Mutations in a minibinder directed at an Eisenbergiella DUF2383 domain-containing protein

Target, a DUF2383 domain-containing protein from Eisenbergiella (possibly a single domain): MAMKRDDAVLLKQIRKNAEMGIKAMETLFPKVEDAPFGRYLDQKELQYSQIRDRAKAELLRSEEDGGRTGAVSELMLRGTIHAETLFDTSISHVAELMIRGSGRGISELWKAMNRCENAGRTSRELAEELLLLEQKSITELKRYL

Starting minibinder, 72 residues: DIAKKIIRKLIRKLEKLIKKTKNPKVKRAARKLVSKVKEALDNGDDNPDFDEIYRELRKALKKLLKVIEEEE

Computed backbone of the complex, before any changes:
Amino acid sequence: MAMKRDDAVLLKQIRKNAEMGIKAMETLFPKVEDAPFGRYLDQKELQYSQIRDRAKAELLRSEEDGGRTGAVSELMLRGTIHAETLFDTSISHVAELMIRGSGRGISELWKAMNRCENAGRTSRELAEELLLLEQKSITELKRYL
Amino acid sequence: DIAKKIIRKLIRKLEKLIKKTKNPKVKRAARKLVSKVKEALDNGDDNPDFDEIYRELRKALKKLLKVIEEEE
């Protein structure tokens, strides 16, 4: 089954965003001392992983190569998180970092969806699932500020 | 249900890091913890202490990440 260009573009963006979310949770993992908040982060990582795997499976079915986060992007993310948490690993600060990351992810997804008007239902539904995950994160994280 | 999923994910992460570290003492300690947790999940009274298991796994993961970071 041939994949439409818009499906490929959207799925690559979904995979990239999910992988960046996973990397963010992994980088924050050792910096969080509070067990309940740590468990919350682990749940987010699991949710990102499930979305990443579904996007990856769709891309592999069509033999598309791409959508994974580049080494430079991951290094920049790690550096930003390390710099931001060098002297402040409070729950409030980590929540703020997560809210900013979720907001960026939402903007990137909306831009991709707007450019991918011809993407099919499967690709669009997965993008909407990731959008809801990010929007829910912001709502949930507000109480930690 | 969600607690078991998180614990299984932490076990998988720990197993990955065990393969990565060069420290044989840390490998042995981490392998022992993985075995103990898997046994508790399989043979427990259907009411394992998931909070304690989570805390032990998280502590072990943090230690192993630090050890690997120092090896690099």

The site is a mostly helical surface that mixes hydrophobic and charged side chains. Binder helix 1 lies against target Phe29, Gln43, Glu45 and Leu46, while helix 3 meets target Phe29, Pro30, Gly38, Arg39 and Asp42 and the loop residues Val32 and Glu33. All structures and binding effects described here are computed, and none is measured. Each variant is compared with its parent, the best design up to that point.

The p.Tyr54Ile variant is expected to be a weaker binder than the starting design. On helix 3, binder Tyr54 rests against target Arg39 and Asp42 and hydrogen-bonds to Asp42 and the backbone of Gly38 and Arg39. Isoleucine has neither the ring nor the hydroxyl for these interactions, and the variant cannot be placed reliably on the target.

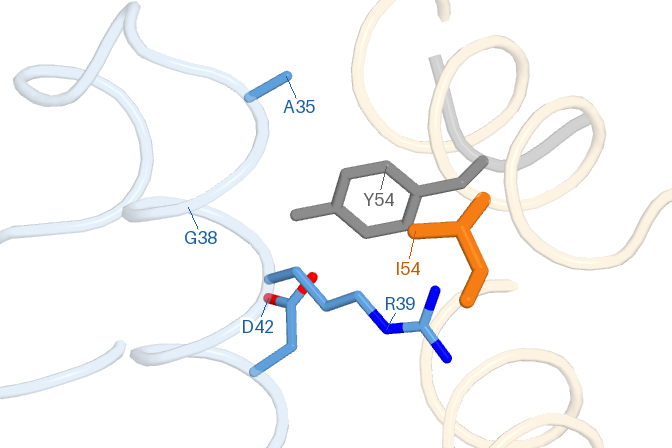
Binder p.Tyr54Ile, with the old side chain in gray, the new one in orange and target Ala35, Gly38, Arg39 and Asp42 in blue. These views use one predicted model apiece and draw its polar contacts as dashes; the text goes by what most predictions agree on, which may be fewer bonds.

The p.Leu61Ile mutation is predicted to be helpful and is carried forward. Both isomers contact target Phe29 from helix 3, but binder Lys13 now touches that ring as well. Moving the branch point toward the backbone may improve the hydrophobic fit around it.

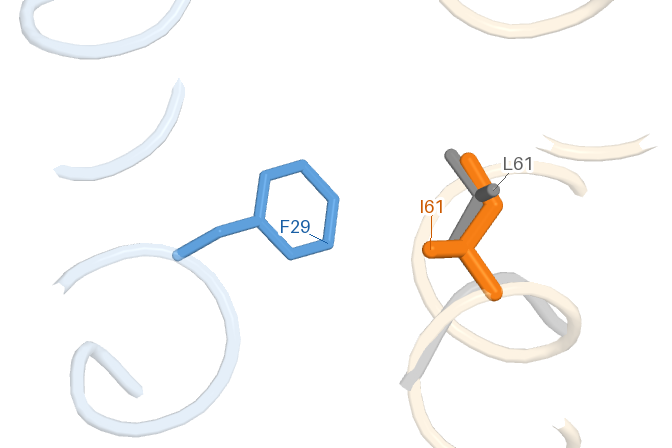
Binder p.Leu61Ile beside target Phe29.

At the start of helix 1, p.Ile2Leu is predicted to be harmless but brings no gain, so it is not kept. Either side chain lies against target Gln43, suggesting that this contact is indifferent to the branching.

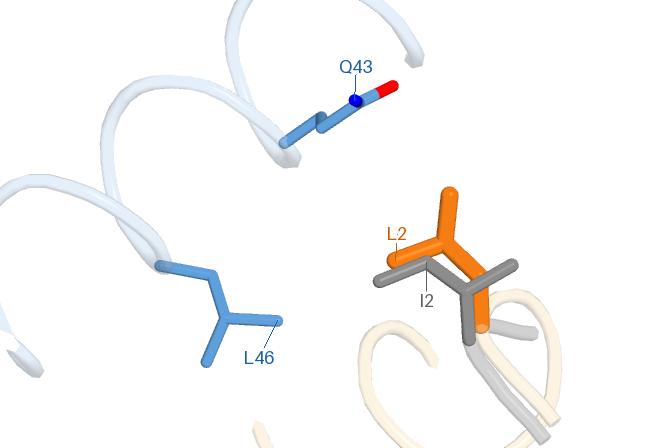
Binder p.Ile2Leu with target Gln43 and Leu46.

The p.Leu65Glu mutation is predicted to be very damaging. Binder Leu65, on helix 3, covers target Pro30, whereas the glutamate variant has no dependable bound model. A carboxylate is probably costly to strip of water against the nonpolar proline ring.

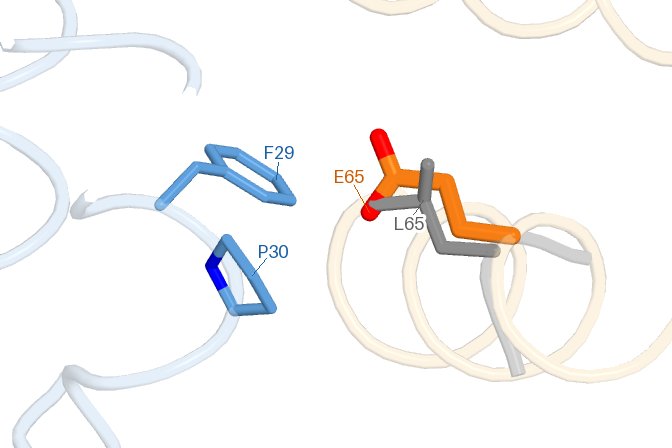
Binder p.Leu65Glu near target Phe29 and Pro30.

Repeated in the parent carrying Ile61, p.Tyr54Ile is again predicted to be harmful. This time a complex can be modelled: binder Ile54 still touches target Arg39 but loses the tyrosine's hydrogen bonds and its packing against Asp42. Binder Lys13 also leaves target Phe29. A new hydrogen bond from binder Arg58 to the backbone of target Gly38 apparently fails to compensate.

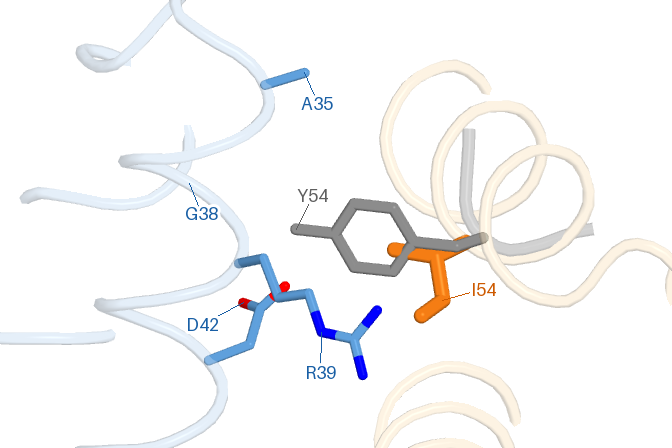
Binder p.Tyr54Ile with target Ala35, Gly38, Arg39 and Asp42.

With p.Leu65Met, predicted binding is about unchanged, and the parent stays. Methionine preserves the contact with target Pro30. Set beside the glutamate result, this suggests that nonpolar character matters more here than exact shape.

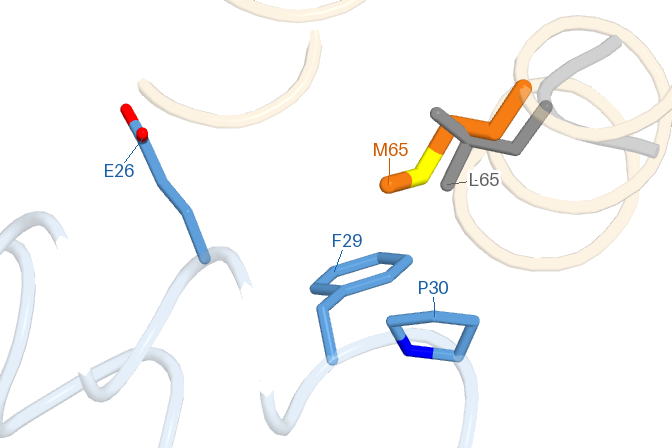
Binder p.Leu65Met with target Glu26, Phe29 and Pro30.

The combination p.Ile2Leu/p.Lys36Ser/p.Tyr54Ile/p.Glu72Gln is expected to be a much weaker binder, and its position on the target is uncertain. Binder Lys36, on helix 2, and the terminal Glu72 have no persistent target contacts in the parent, and the position 2 change is neutral alone. Losing the Tyr54 hydrogen bonds probably contributes, but the contacts do not explain why the drop exceeds that of p.Tyr54Ile by itself.

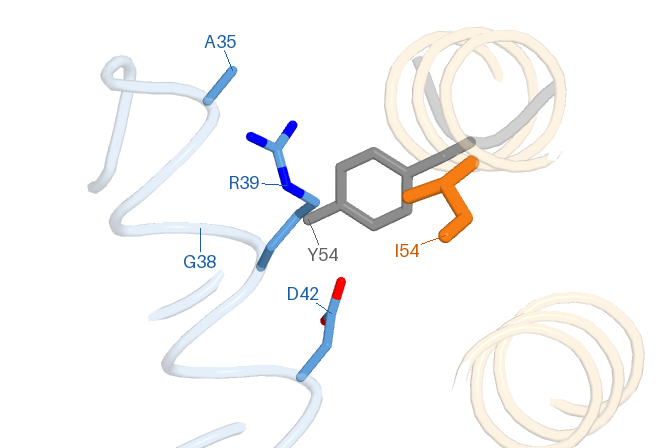
The binder's p.Tyr54Ile mutation in the combined variant, with target Gly38, Arg39 and Asp42.

On helix 1, p.Lys9Tyr is predicted to be advantageous, and this variant becomes the parent. Binder Lys9 lies along target Glu45 and Leu46 and forms a salt bridge with Glu45. Tyrosine keeps both packing contacts, trades the salt bridge for a hydrogen bond and reaches target Ser49. Meanwhile, binder Leu10 and Lys13 lose their packing against target Phe29, and Lys13 settles onto Glu45. The broad ring plausibly covers this part of the target helix better than a flexible lysine.

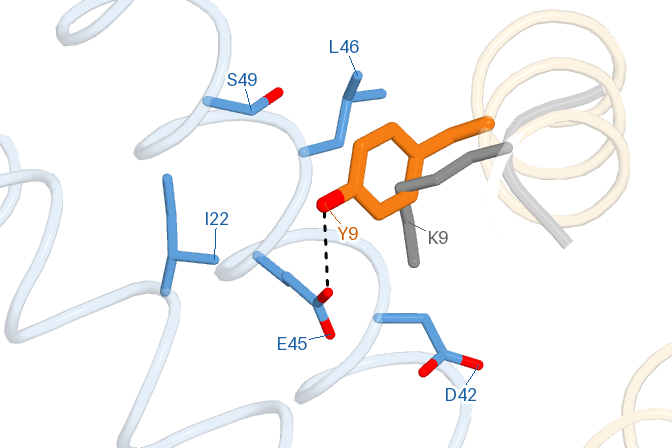
Binder p.Lys9Tyr with target Glu45, Leu46 and Ser49.

Removing the new hydroxyl through p.Tyr9Phe is predicted to be tolerated, with no advantage, so Tyr9 stays. Phenylalanine still lies against target Glu45 and Leu46 but lacks the hydrogen bond and the Ser49 contact. The ring itself therefore seems to supply most of the benefit.

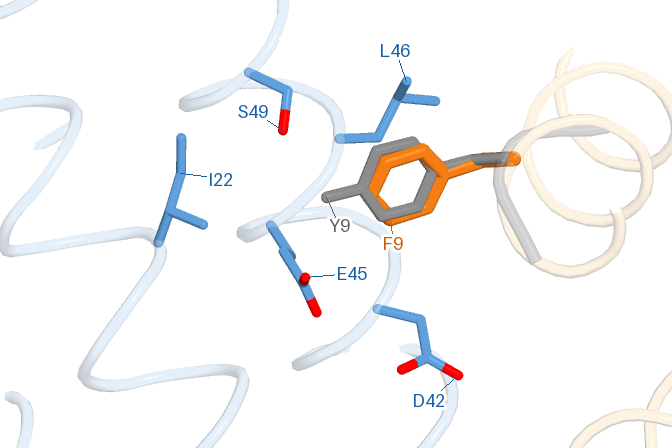
Binder p.Tyr9Phe with target Glu45, Leu46 and Ser49.

A far weaker binder is expected from p.Tyr54Glu. No trustworthy complex emerges to replace the tyrosine's contacts with target Gly38, Arg39 and Asp42. Although glutamate could in principle pair with Arg39, it removes the aromatic surface and may be repelled by Asp42.

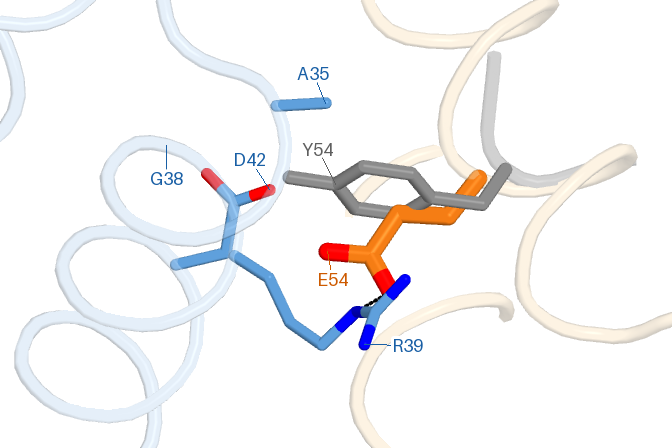
Binder p.Tyr54Glu with target Gly38, Arg39 and Asp42.

The p.Lys13Gly mutation is predicted to be severely harmful. Binder Lys13 both leans on target Glu45 and pairs with its charge, and the glycine variant has no well-defined binding mode. Glycine may also destabilize helix 1, an effect that cannot be separated here from the lost salt bridge.

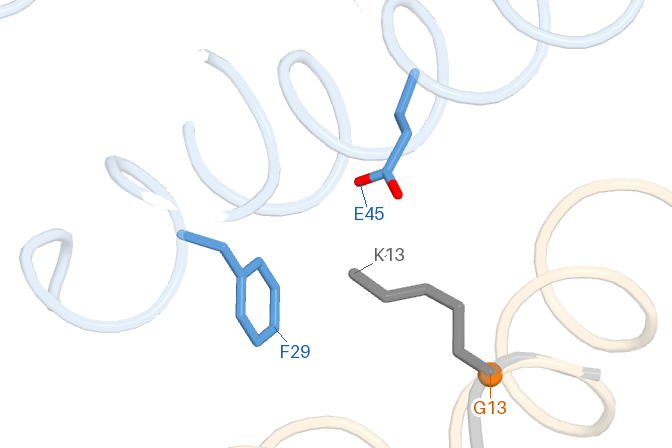
Binder p.Lys13Gly with target Phe29 and Glu45.

The p.Leu10Met mutation on helix 1 is predicted to be harmless, without improving on the parent. Binder Leu10 only grazes target Phe29 and Asp42, while the longer methionine makes fuller contact with both. The added packing may be offset by the cost of ordering a flexible side chain, and leucine is retained.

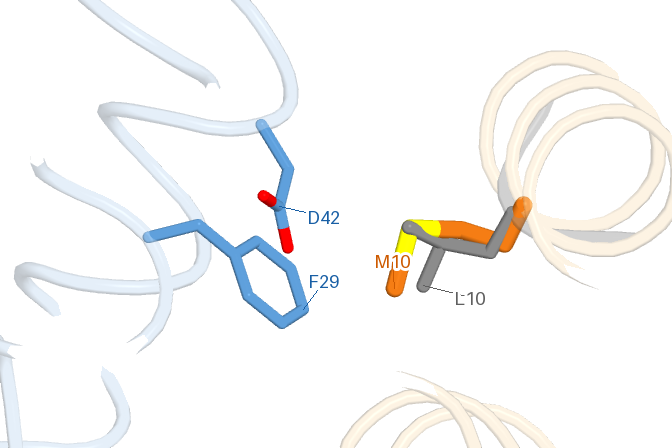
Binder p.Leu10Met with target Phe29 and Asp42.

The p.Lys5Tyr variant is expected to be a weaker binder. On helix 1, tyrosine turns a glancing contact with target Leu46 into real packing, and binder Lys13 regains target Phe29. These contacts do not explain the loss, but they show that a larger contact surface need not be favored.

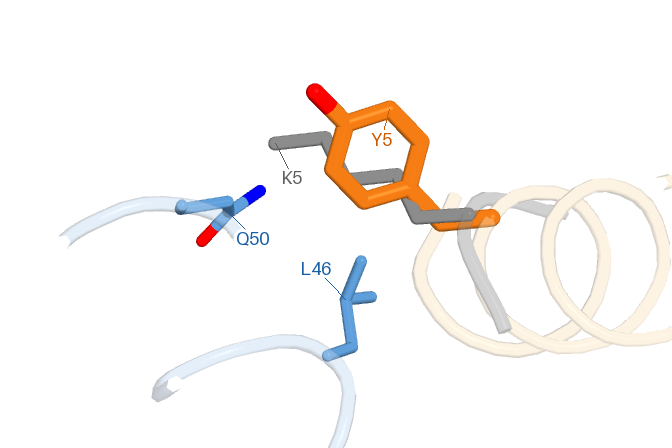
Binder p.Lys5Tyr with target Leu46 and Gln50.

The p.Tyr9Phe/p.Leu17Tyr/p.Ser35Lys/p.Leu65Met variant is expected to be a stronger binder, and all four mutations pass into the parent. Binder Phe9 stays against target Glu45 and Leu46, giving up the hydrogen bond and the Ser49 contact, and binder Met65 reaches target Phe29 as well as Pro30. On helix 1, Tyr17 brushes target Glu26 where leucine has no steady contact, and neighboring binder Lys16 gains a salt bridge to that glutamate. Position 35, on helix 2, remains outside the interface. The mutations at 9 and 65 are each neutral in earlier variants, so the new salt bridge is a plausible contributor, but no single mutation can be credited.

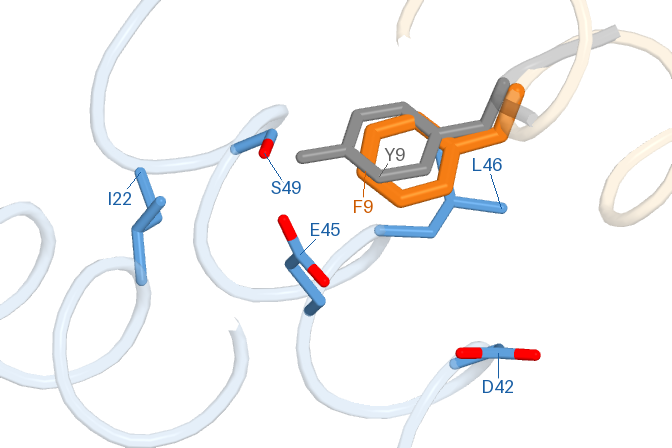
The binder's p.Tyr9Phe mutation in the combined variant, with target Glu45, Leu46 and Ser49.

No appreciable change is predicted for p.Phe50Tyr, which is not adopted. Neither ring engages the target steadily from this helix 3 position, so the added hydroxyl has no evident partner there.

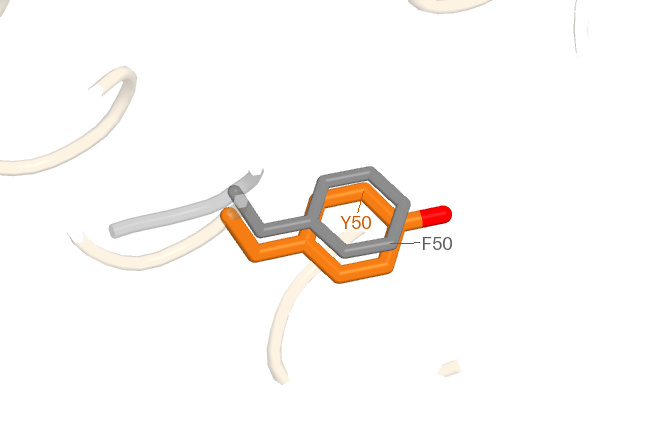
Binder p.Phe50Tyr, with no target residue close enough to draw.

The p.Thr21Val mutation is predicted to be tolerated, and the parent is unchanged. It exchanges a hydroxyl for a methyl group in a binder loop, where neither residue makes lasting contact with the target.

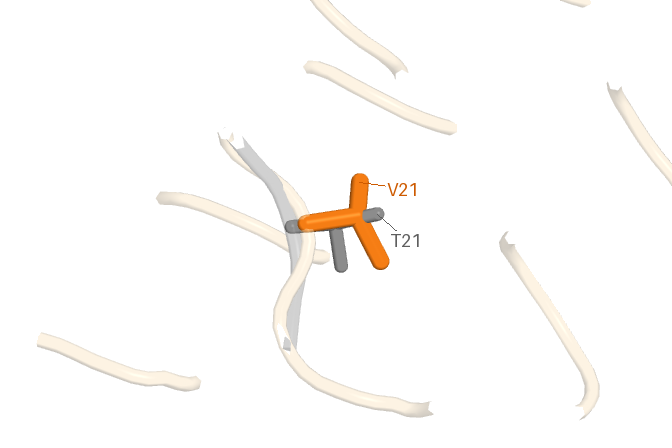
Binder p.Thr21Val, with no target residue near enough to show.

The p.Arg58Tyr mutation is predicted to be highly damaging. From helix 3, binder Arg58 hydrogen-bonds to the backbone of target Phe29 and Val32, lies against Phe29 and Gly38, and forms a salt bridge with Asp42. Tyrosine has neither the positive charge nor the multiple hydrogen-bond donors, which probably explains why no convincing complex is obtained.

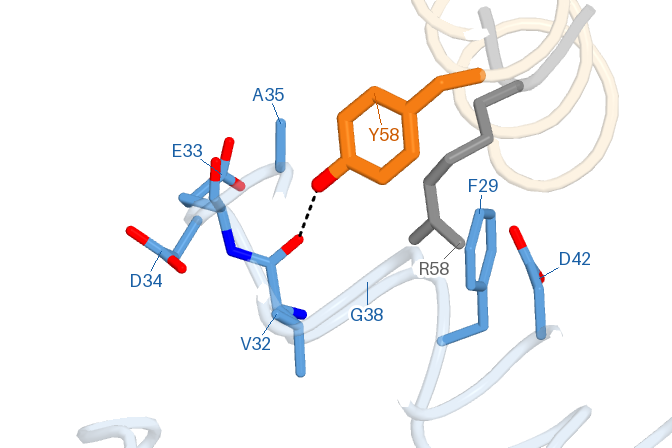
Binder p.Arg58Tyr with target Phe29, Val32, Gly38 and Asp42.

For p.Leu10Met/p.Lys13Ala/p.Tyr54Phe/p.Ile61Arg, the prediction is a much weaker binder with no reliable placement. The variant removes the charge that pairs binder Lys13 with target Glu45, deletes the hydroxyl of binder Tyr54, and puts a charge where binder Ile61 meets target Phe29. Any of these could hurt. Only p.Leu10Met has been examined alone, with a neutral result, so the loss cannot be apportioned.

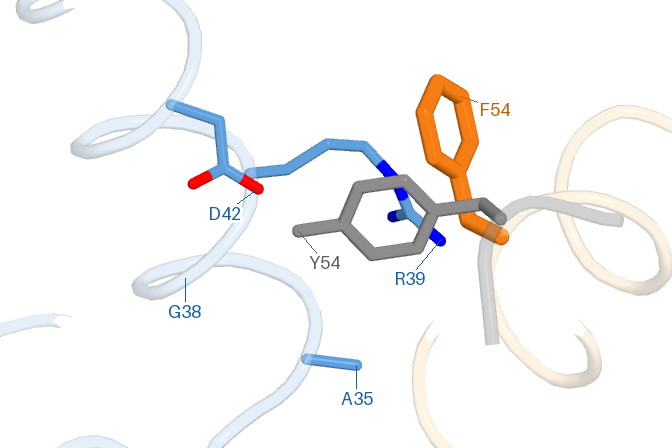
Binder p.Tyr54Phe, with the variant overlaid on the parent's pose beside target Gly38, Arg39 and Asp42.

The p.Ile61Trp mutation is predicted to be very harmful. Binder Ile61 fits against target Phe29, whereas the tryptophan variant finds no clear bound arrangement. Because leucine and isoleucine are both accommodated, the indole is probably too bulky for this space.

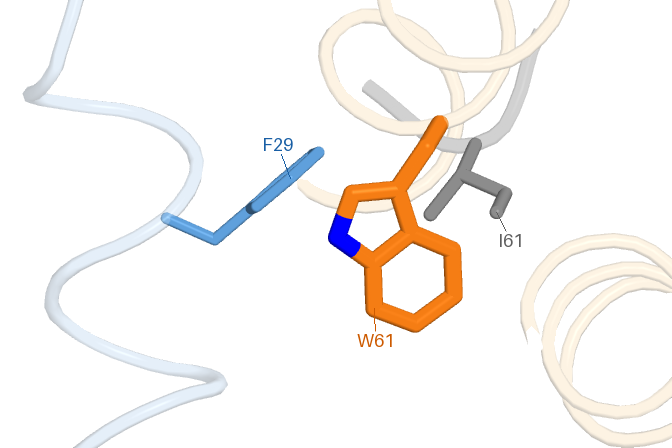
Binder p.Ile61Trp beside target Phe29.

The best design overall carries p.Lys9Phe/p.Leu17Tyr/p.Ser35Lys/p.Leu61Ile/p.Leu65Met relative to the start. It is expected to be a much stronger binder than the starting design, and its interface is modelled with confidence.

Final sequence: DIAKKIIRFLIRKLEKYIKKTKNPKVKRAARKLVKKVKEALDNGDDNPDFDEIYRELRKAIKKLMKVIEEEE

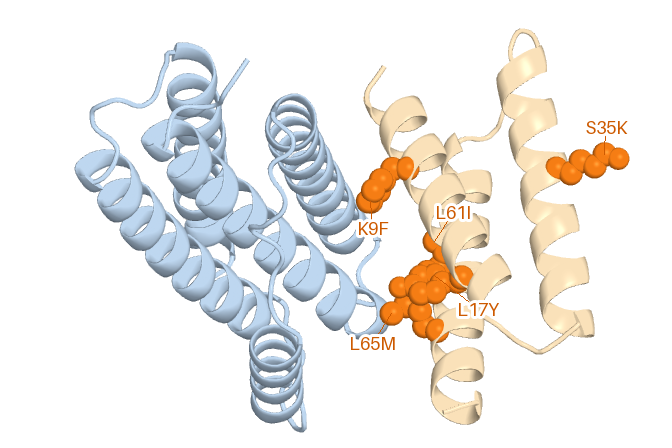
The final complex, with the target in pale blue, the binder in pale orange and side chains that differ from the start as orange spheres.

The predictions favor a binder whose helix 3 combines polar anchors with a compact hydrophobic patch. Binder Tyr54 and Arg58 both engage target Asp42 and nearby backbone, and every variant replacing either is predicted to bind more weakly. Against target Phe29 and Pro30, the preference is for isoleucine at binder position 61 and leucine or methionine at 65. Binder Asp51 and Lys62 add salt bridges to target Arg39 and Glu33, respectively, though neither is varied here.

On helix 1, the predictions favor an aromatic ring at position 9, over target Glu45 and Leu46, and lysine at 13 to pair with Glu45. A salt bridge from binder Lys16 to target Glu26 may also help. Conservative changes at binder positions 2, 10, 21 and 50 make little predicted difference. The choices the predictions disfavor are isoleucine or glutamate at 54, tyrosine at 58 or 5, tryptophan at 61, glutamate at 65 and glycine at 13.